Interface substitutions in a minibinder against a Nocardia protein

The starting design was a 75-residue, four-helix minibinder modelled against strands and loops of a putative pyridoxamine 5'-phosphate oxidase domain-containing protein from Nocardia.

Target sequence: MNPEVKTDELARVIADYDLAHLITVGDNSLPRVVPVHPVPHSGRLHVPAPGSHTRDNVAARPAVSLVWAPREPTGYSLIVDGLGTLEDDQLVIAPTRAILHRVAAPGQVAAEGECGNDCRVIPL

Starting design: GVDLSRYSEETLRKAARILNAFADGDYEEVLRIFREDPEAWRAASLYLEAEGLPIRQAAELLAAEIREAIRRRNQ

Folding the sequences together gives this model.
């Protein structure tokens, strides 16, 4: 397996989605959530021209998350956790975890103690 | 939709190029144009956000709308 294939996989998955929301951690652990269109490049996710509060949060606390909603009711959310750095006029996120998540359809699984959710880890 | 009249013709052409590159997965081109003209990214991204459509569909619609806006200015 070529390690660069893992990077390409996340970029390919992102291409199937639309708007993301970027979550950064502010003072007193207060989250900030803003809409973004992350741009995959060289194994990183770029958020061009981040707002000032987002920049302040990342400078103080680099842990960030991105969430893409499913495009269809039965589709997967895409969730990416990462560490952000500020490079010129961009927020550059190094992904640390990427997961596809879907809530199981109602009535599909009735067994007690079984996970009702469908989670897939995207190799990085 | 988004008021495109506040952007120069050059910036609008770059925004259309960004949308097409984004839809094609040519992310290097997206970032190159962003560094050249950050307002082009702003115009493109605001339109994508407002439409709520899959990126390729939004890119095709906005590109057409940008061409029409430029055409109207040049009349």
């Amino acid at each position: 397996m070529n390690p660069e294939v893992k990077t390409d996989e996340l970029a390919r998955v992102i291409a199937d989605y639309d708007l993301a929301h970027l979550i950064t951690v502010g003072d007193n652990s207060l989250p900030r959530v803003v809409p973004v269109h992350p741009v995959p490049h060289s194994g990183r996710l770029h958020v061009p021209a981040p707002g000032s509060h987002t920049r302040d949060n990342v400078a103080a606390r680099p842990a960030v998350s991105l969430v893409w909603a499913p495009r269809e009711p039965t589709g997967y959310s895409l969730i990416v956790d990462g560490l952000g750095t500020l490079e010129d006029d961009q927020l550059v996120i190094a992904p640390t975890r990427a997961i596809l998540h879907r809530v199981a359809a109602p009535g599909q699984v009735a067994a007690e103690g079984e996970c009702g959710n469908d989670c897939r880890v995207i190799p990085l | 939709g988004v008021d495109l009249s506040r952007y120069s013709e050059e910036t609008l052409r770059k925004a259309a190029r960004i949308l097409n590159a984004f839809a094609d997965g040519d992310y290097e081109e997206v970032l190159r144009i962003f560094r050249e003209d950050p307002e082009a990214w702003r115009a493109a991204s605001l339109y994508l956000e407002a439409e709520g459509l899959p990126i390729r569909q939004a890119a095709e619609l906005l590109a057409a709308e940008i061409r029409e806006a430029i055409r109207r200015r040049n009349q």

Helix 2 of the binder laid Y27, V30 and L31 around target V39, with E28 and L31 against target H41 and F34 among target P48, A49, D89 and Q90. Binder F22 (helix 1), W41 and L48 (helix 3) gathered at target H37. Binder E49, P54 and I55 met target P35, R71 and D18, respectively. All structures and binding effects were computed, so they are plausible estimates rather than measurements.

The first mutant, L31Q with I55R, was a far poorer predicted binder than the starting design and could not be placed reliably on the target. Binder L31 had rested against target V39, H41 and H46. A polar glutamine may have suited that surface badly, although the arginine in helix 4 could also have contributed.

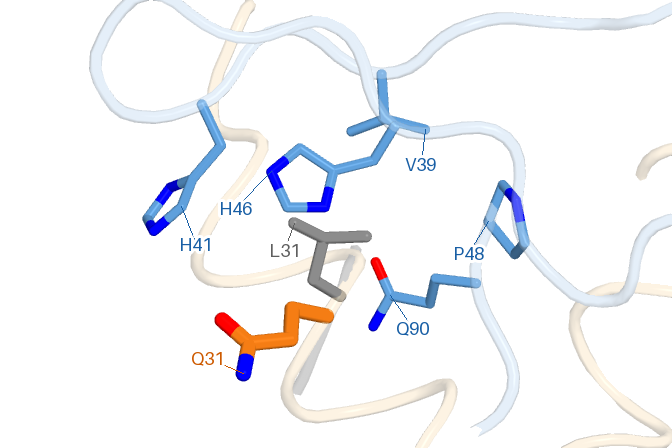
L31Q is overlaid on the starting pose near target V39, H41 and H46, with the old side chain gray, the new one orange and target residues blue. Dashes in these pictures mark polar contacts in a single prediction; the text goes by what most predictions agree on, which may be fewer bonds.

F34H with I55P ranked worse than the starting design. Histidine kept the phenylalanine's neighbors and added a hydrogen bond to the backbone of target D89, while proline only grazed target D18. The new bond apparently did not make up for a less hydrophobic ring, the reduced contact at D18, or both.

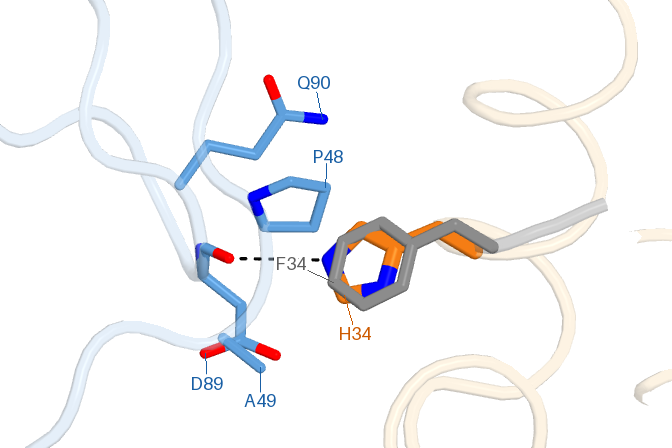
F34H is shown among target P48, A49, D89 and Q90.

Combining F34Y with R35A was predicted to destabilize the complex greatly. No dependable binding mode emerged. Tyrosine added a hydroxyl to the ring that had faced target P48 and D89, and alanine removed a side chain that had brushed target Q90. Their effects could not be separated.

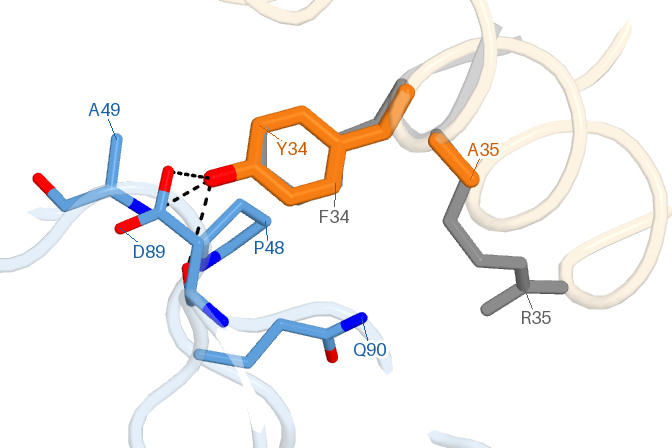
F34Y and R35A are shown beside target P48, A49, D89 and Q90.

The mutant carrying F22I and F34L ranked far worse than the starting design, and its position on the target was uncertain. Both substitutions kept hydrophobic character but gave up an aromatic ring, one at target H37 and V39 and the other near target P48. The smaller, branched side chains may have covered these surfaces less well.

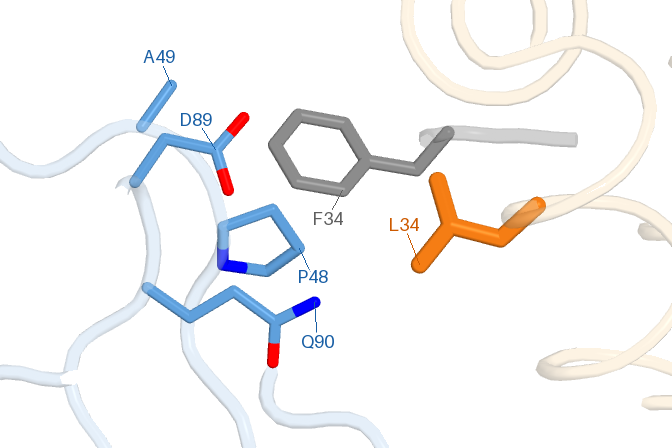
F34L is shown with target P48, A49, D89 and Q90.

With E28D and E49V, the design was predicted to bind more weakly. Binder D28 formed a hydrogen bond to target H41 in place of the glutamate's packing. In helix 3, V49 lost target P35 and made only glancing contact with target L19 and H37. A salt bridge also appeared between binder R42 and target D89, but the added polar contacts seemingly did not repay the lost packing.

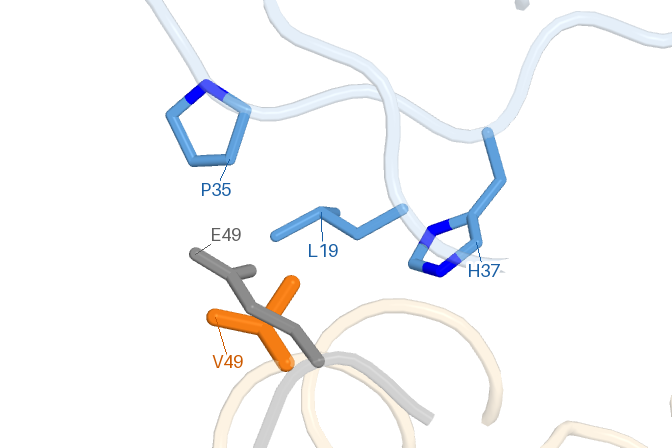
E49V is shown near target L19, P35 and H37.

Y27Q together with E28L was predicted to be very harmful, leaving no well-defined complex. Binder Y27 had covered target V39 and P40, which a flexible, polar glutamine would probably do poorly. The loss of the binder's carboxylate beside target H41 may also have mattered.

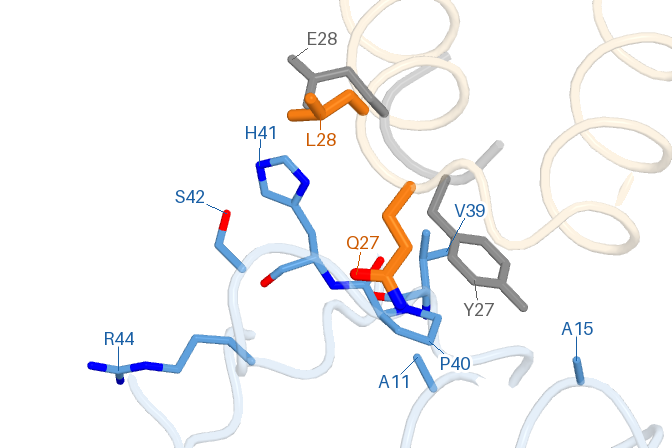
Y27Q and E28L are overlaid on the starting pose near target V39, P40 and H41.

L31E with L48V made a much poorer predicted binder, for which no reliable placement was found. Glutamate brought a charge to the leucine site against target V39, H41 and H46, where shedding water would likely be costly. Valine meanwhile shortened the side chain that had reached target H37.

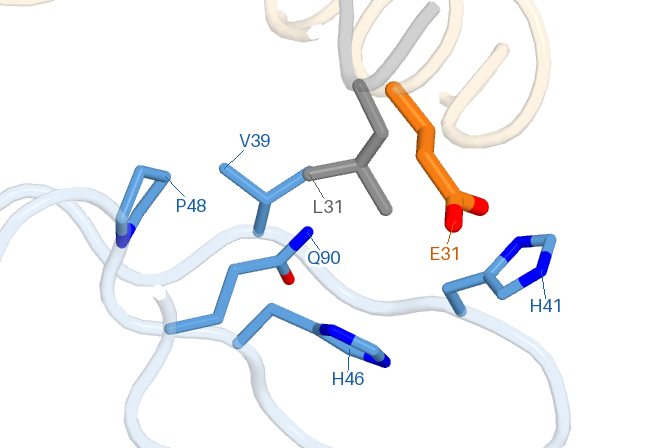
L31E is overlaid on the starting pose beside target V39, H41 and H46.

The pairing of F34M and L48Y ranked far worse than the starting design. It put a flexible chain in place of the ring near target P48 and a bulky ring in place of the leucine at target H37. The resulting arrangement was too uncertain to show which was responsible.

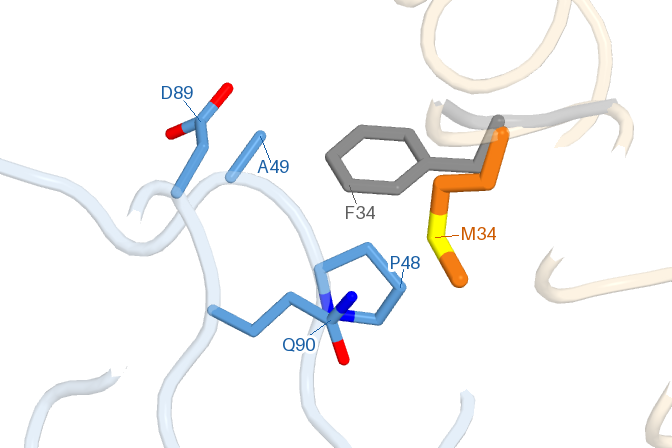
F34M is overlaid on the starting pose among target P48, A49, D89 and Q90.

E28K with L48I was predicted to destabilize the complex severely, and the binder had no settled position. Lysine reversed the charge next to target H41, while isoleucine moved the side-chain branch closer to the backbone opposite target H37. Either could have disturbed the fit.

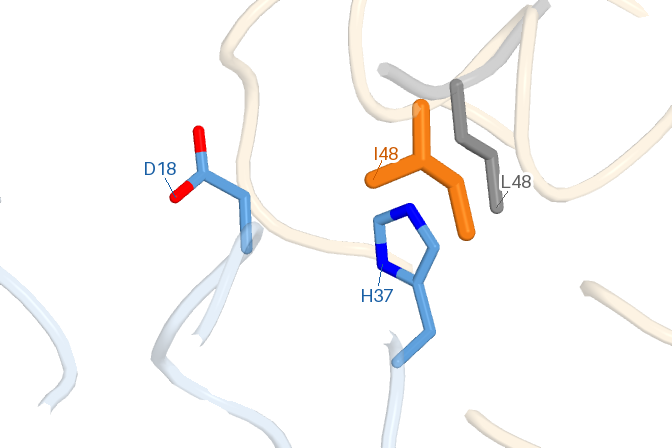
L48I is shown beside target D18 and H37.

The mutant with L48H and I55K was a better predicted binder than the starting design. Binder H48 kept the contact with target H37, added a hydrogen bond to it, and reached target D18 and L19. Where I55 had simply leaned on target D18, K55 formed a salt bridge with it and hydrogen bonds to the backbone of target Y17 and D18. Its own backbone also bonded to D18. Polar partners appeared to suit this patch, and both substitutions were carried forward in the running best.

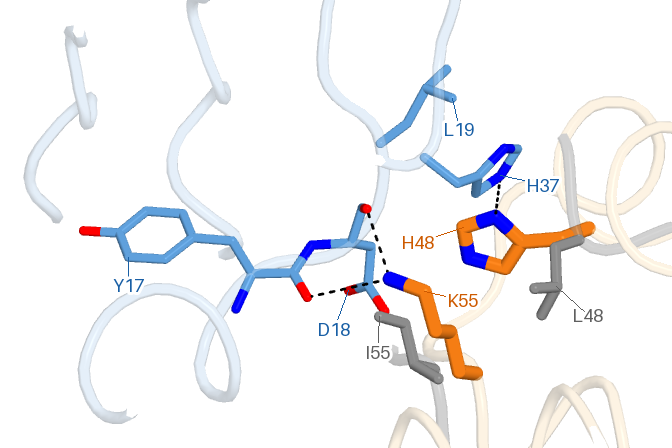
I55K and L48H are shown with target Y17, D18, L19 and H37.

Adding V30I and P54K to that design was predicted to be very harmful, and no trustworthy complex resulted. Binder V30 had sat against target V39, where a larger side chain might crowd the interface. Binder P54 had only skimmed target D18 and R71, but its rigidity may have shaped the loop before helix 4.

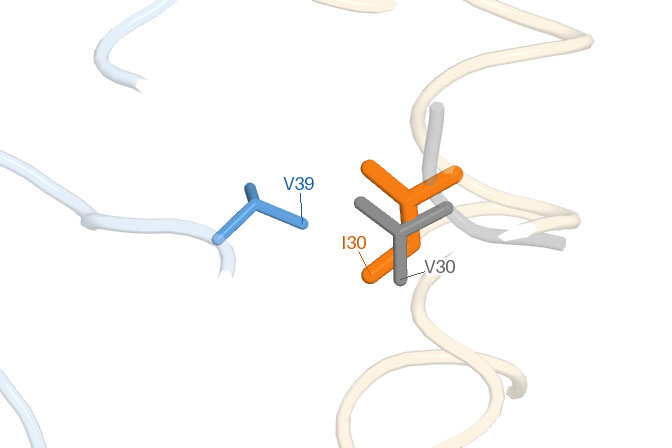
V30I is shown against target V39.

With F22M and K55M, the design was predicted to bind more tightly than the running best. Binder M22 touched target H37, P38 and V39 more lightly than the phenylalanine had. Binder M55 lost the lysine's salt bridge and side-chain hydrogen bonds, keeping only the bond from its backbone to target D18. These contacts did not explain the gain, although they suggested that the salt bridge was dispensable. Both methionines joined H48 in the running best.

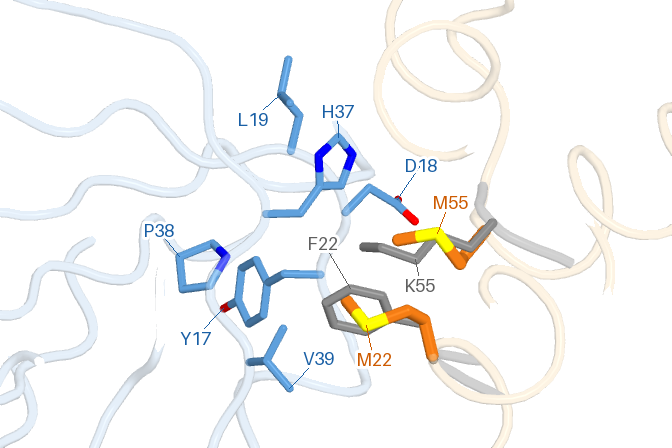
K55M and F22M are shown with target D18, H37, P38 and V39.

H48L with A69V ranked far worse than the running best. The restored leucine still lay against target H37 but lost the hydrogen bond to it and the contact with target D18. Binder position 69, in helix 4, had no persistent target contact with either side chain, which made H48L the likelier cause.

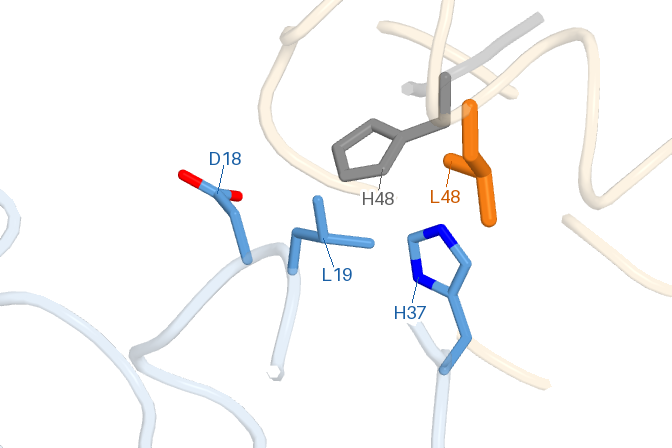
H48L is shown near target D18, L19 and H37.

R6Q with H48L was predicted to bind much more weakly than the running best. Binder position 6 lay in a loop and made no lasting contact with the target. Leucine again offered only packing against target H37, and binder E49 also lost its contact with target P35.

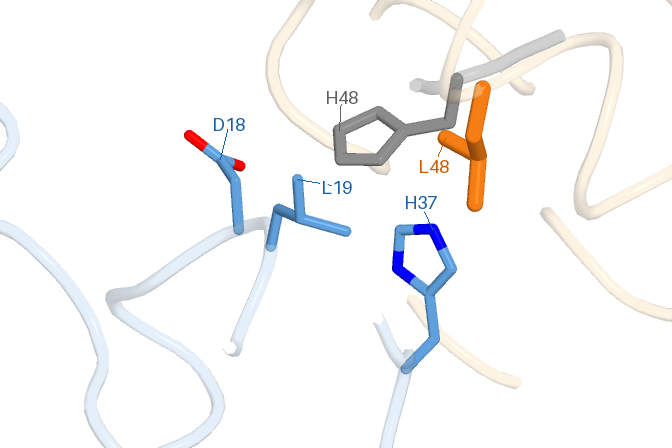
Target D18, L19 and H37 are drawn around the H48L substitution.

H48L combined with L61E was a far poorer predicted binder as well. Neither residue at binder position 61, in helix 4, engaged the target consistently, and L48 met only target H37. The same large loss alongside different partner substitutions pointed to the histidine, although H48L was never tested alone.

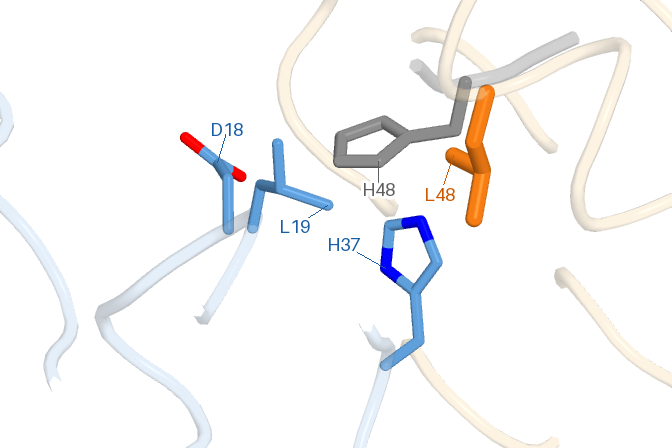
H48L is shown facing target D18, L19 and H37.

F34Y with H48L was predicted to destabilize the complex greatly. Tyrosine kept the phenylalanine's packing and added hydrogen bonds to the backbone of target A49 and D89 and to the D89 side chain. Binder L48 lay against target H37 and bonded to it through its own backbone, but no longer reached target D18, and binder E49 lost target P35. Any benefit from the tyrosine apparently failed to offset the missing histidine.

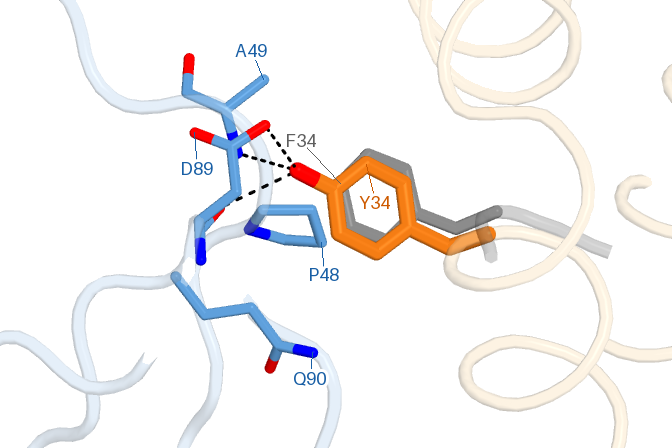
F34Y is shown among target P48, A49, D89 and Q90.

The best design overall carried F22M, L48H and I55M and was a better predicted binder than the starting design.

Final design: GVDLSRYSEETLRKAARILNAMADGDYEEVLRIFREDPEAWRAASLYHEAEGLPMRQAAELLAAEIREAIRRRNQ

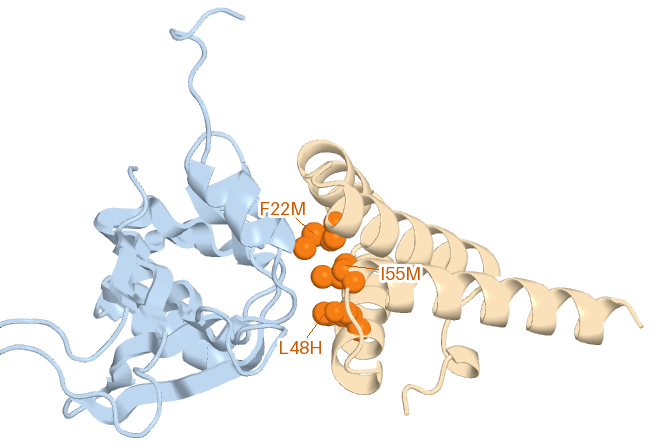
The final complex is shown with the target pale blue, the binder pale orange and the side chains changed by F22M, L48H and I55M as orange spheres.

The predictions favored a hydrophobic binder face over target V39 and P48, with aromatic residues at Y27, F34 and W41 and aliphatic ones at V30 and L31. The case for W41 rested on its contacts alone, since it was never varied. Beside this face, they favored histidine at binder position 48, hydrogen bonded to target H37 and reaching target D18, along with binder E49 against target P35 and a backbone hydrogen bond from binder position 55 to target D18. Methionines at binder positions 22 and 55 were favored as a pair. With the caution that every substitution was made alongside another, the predictions argued against polar or charged residues at binder position 31, replacing F34 or E28, and returning H48 to leucine. Extra hydrogen bonds or salt bridges did not by themselves signal a better predicted binder.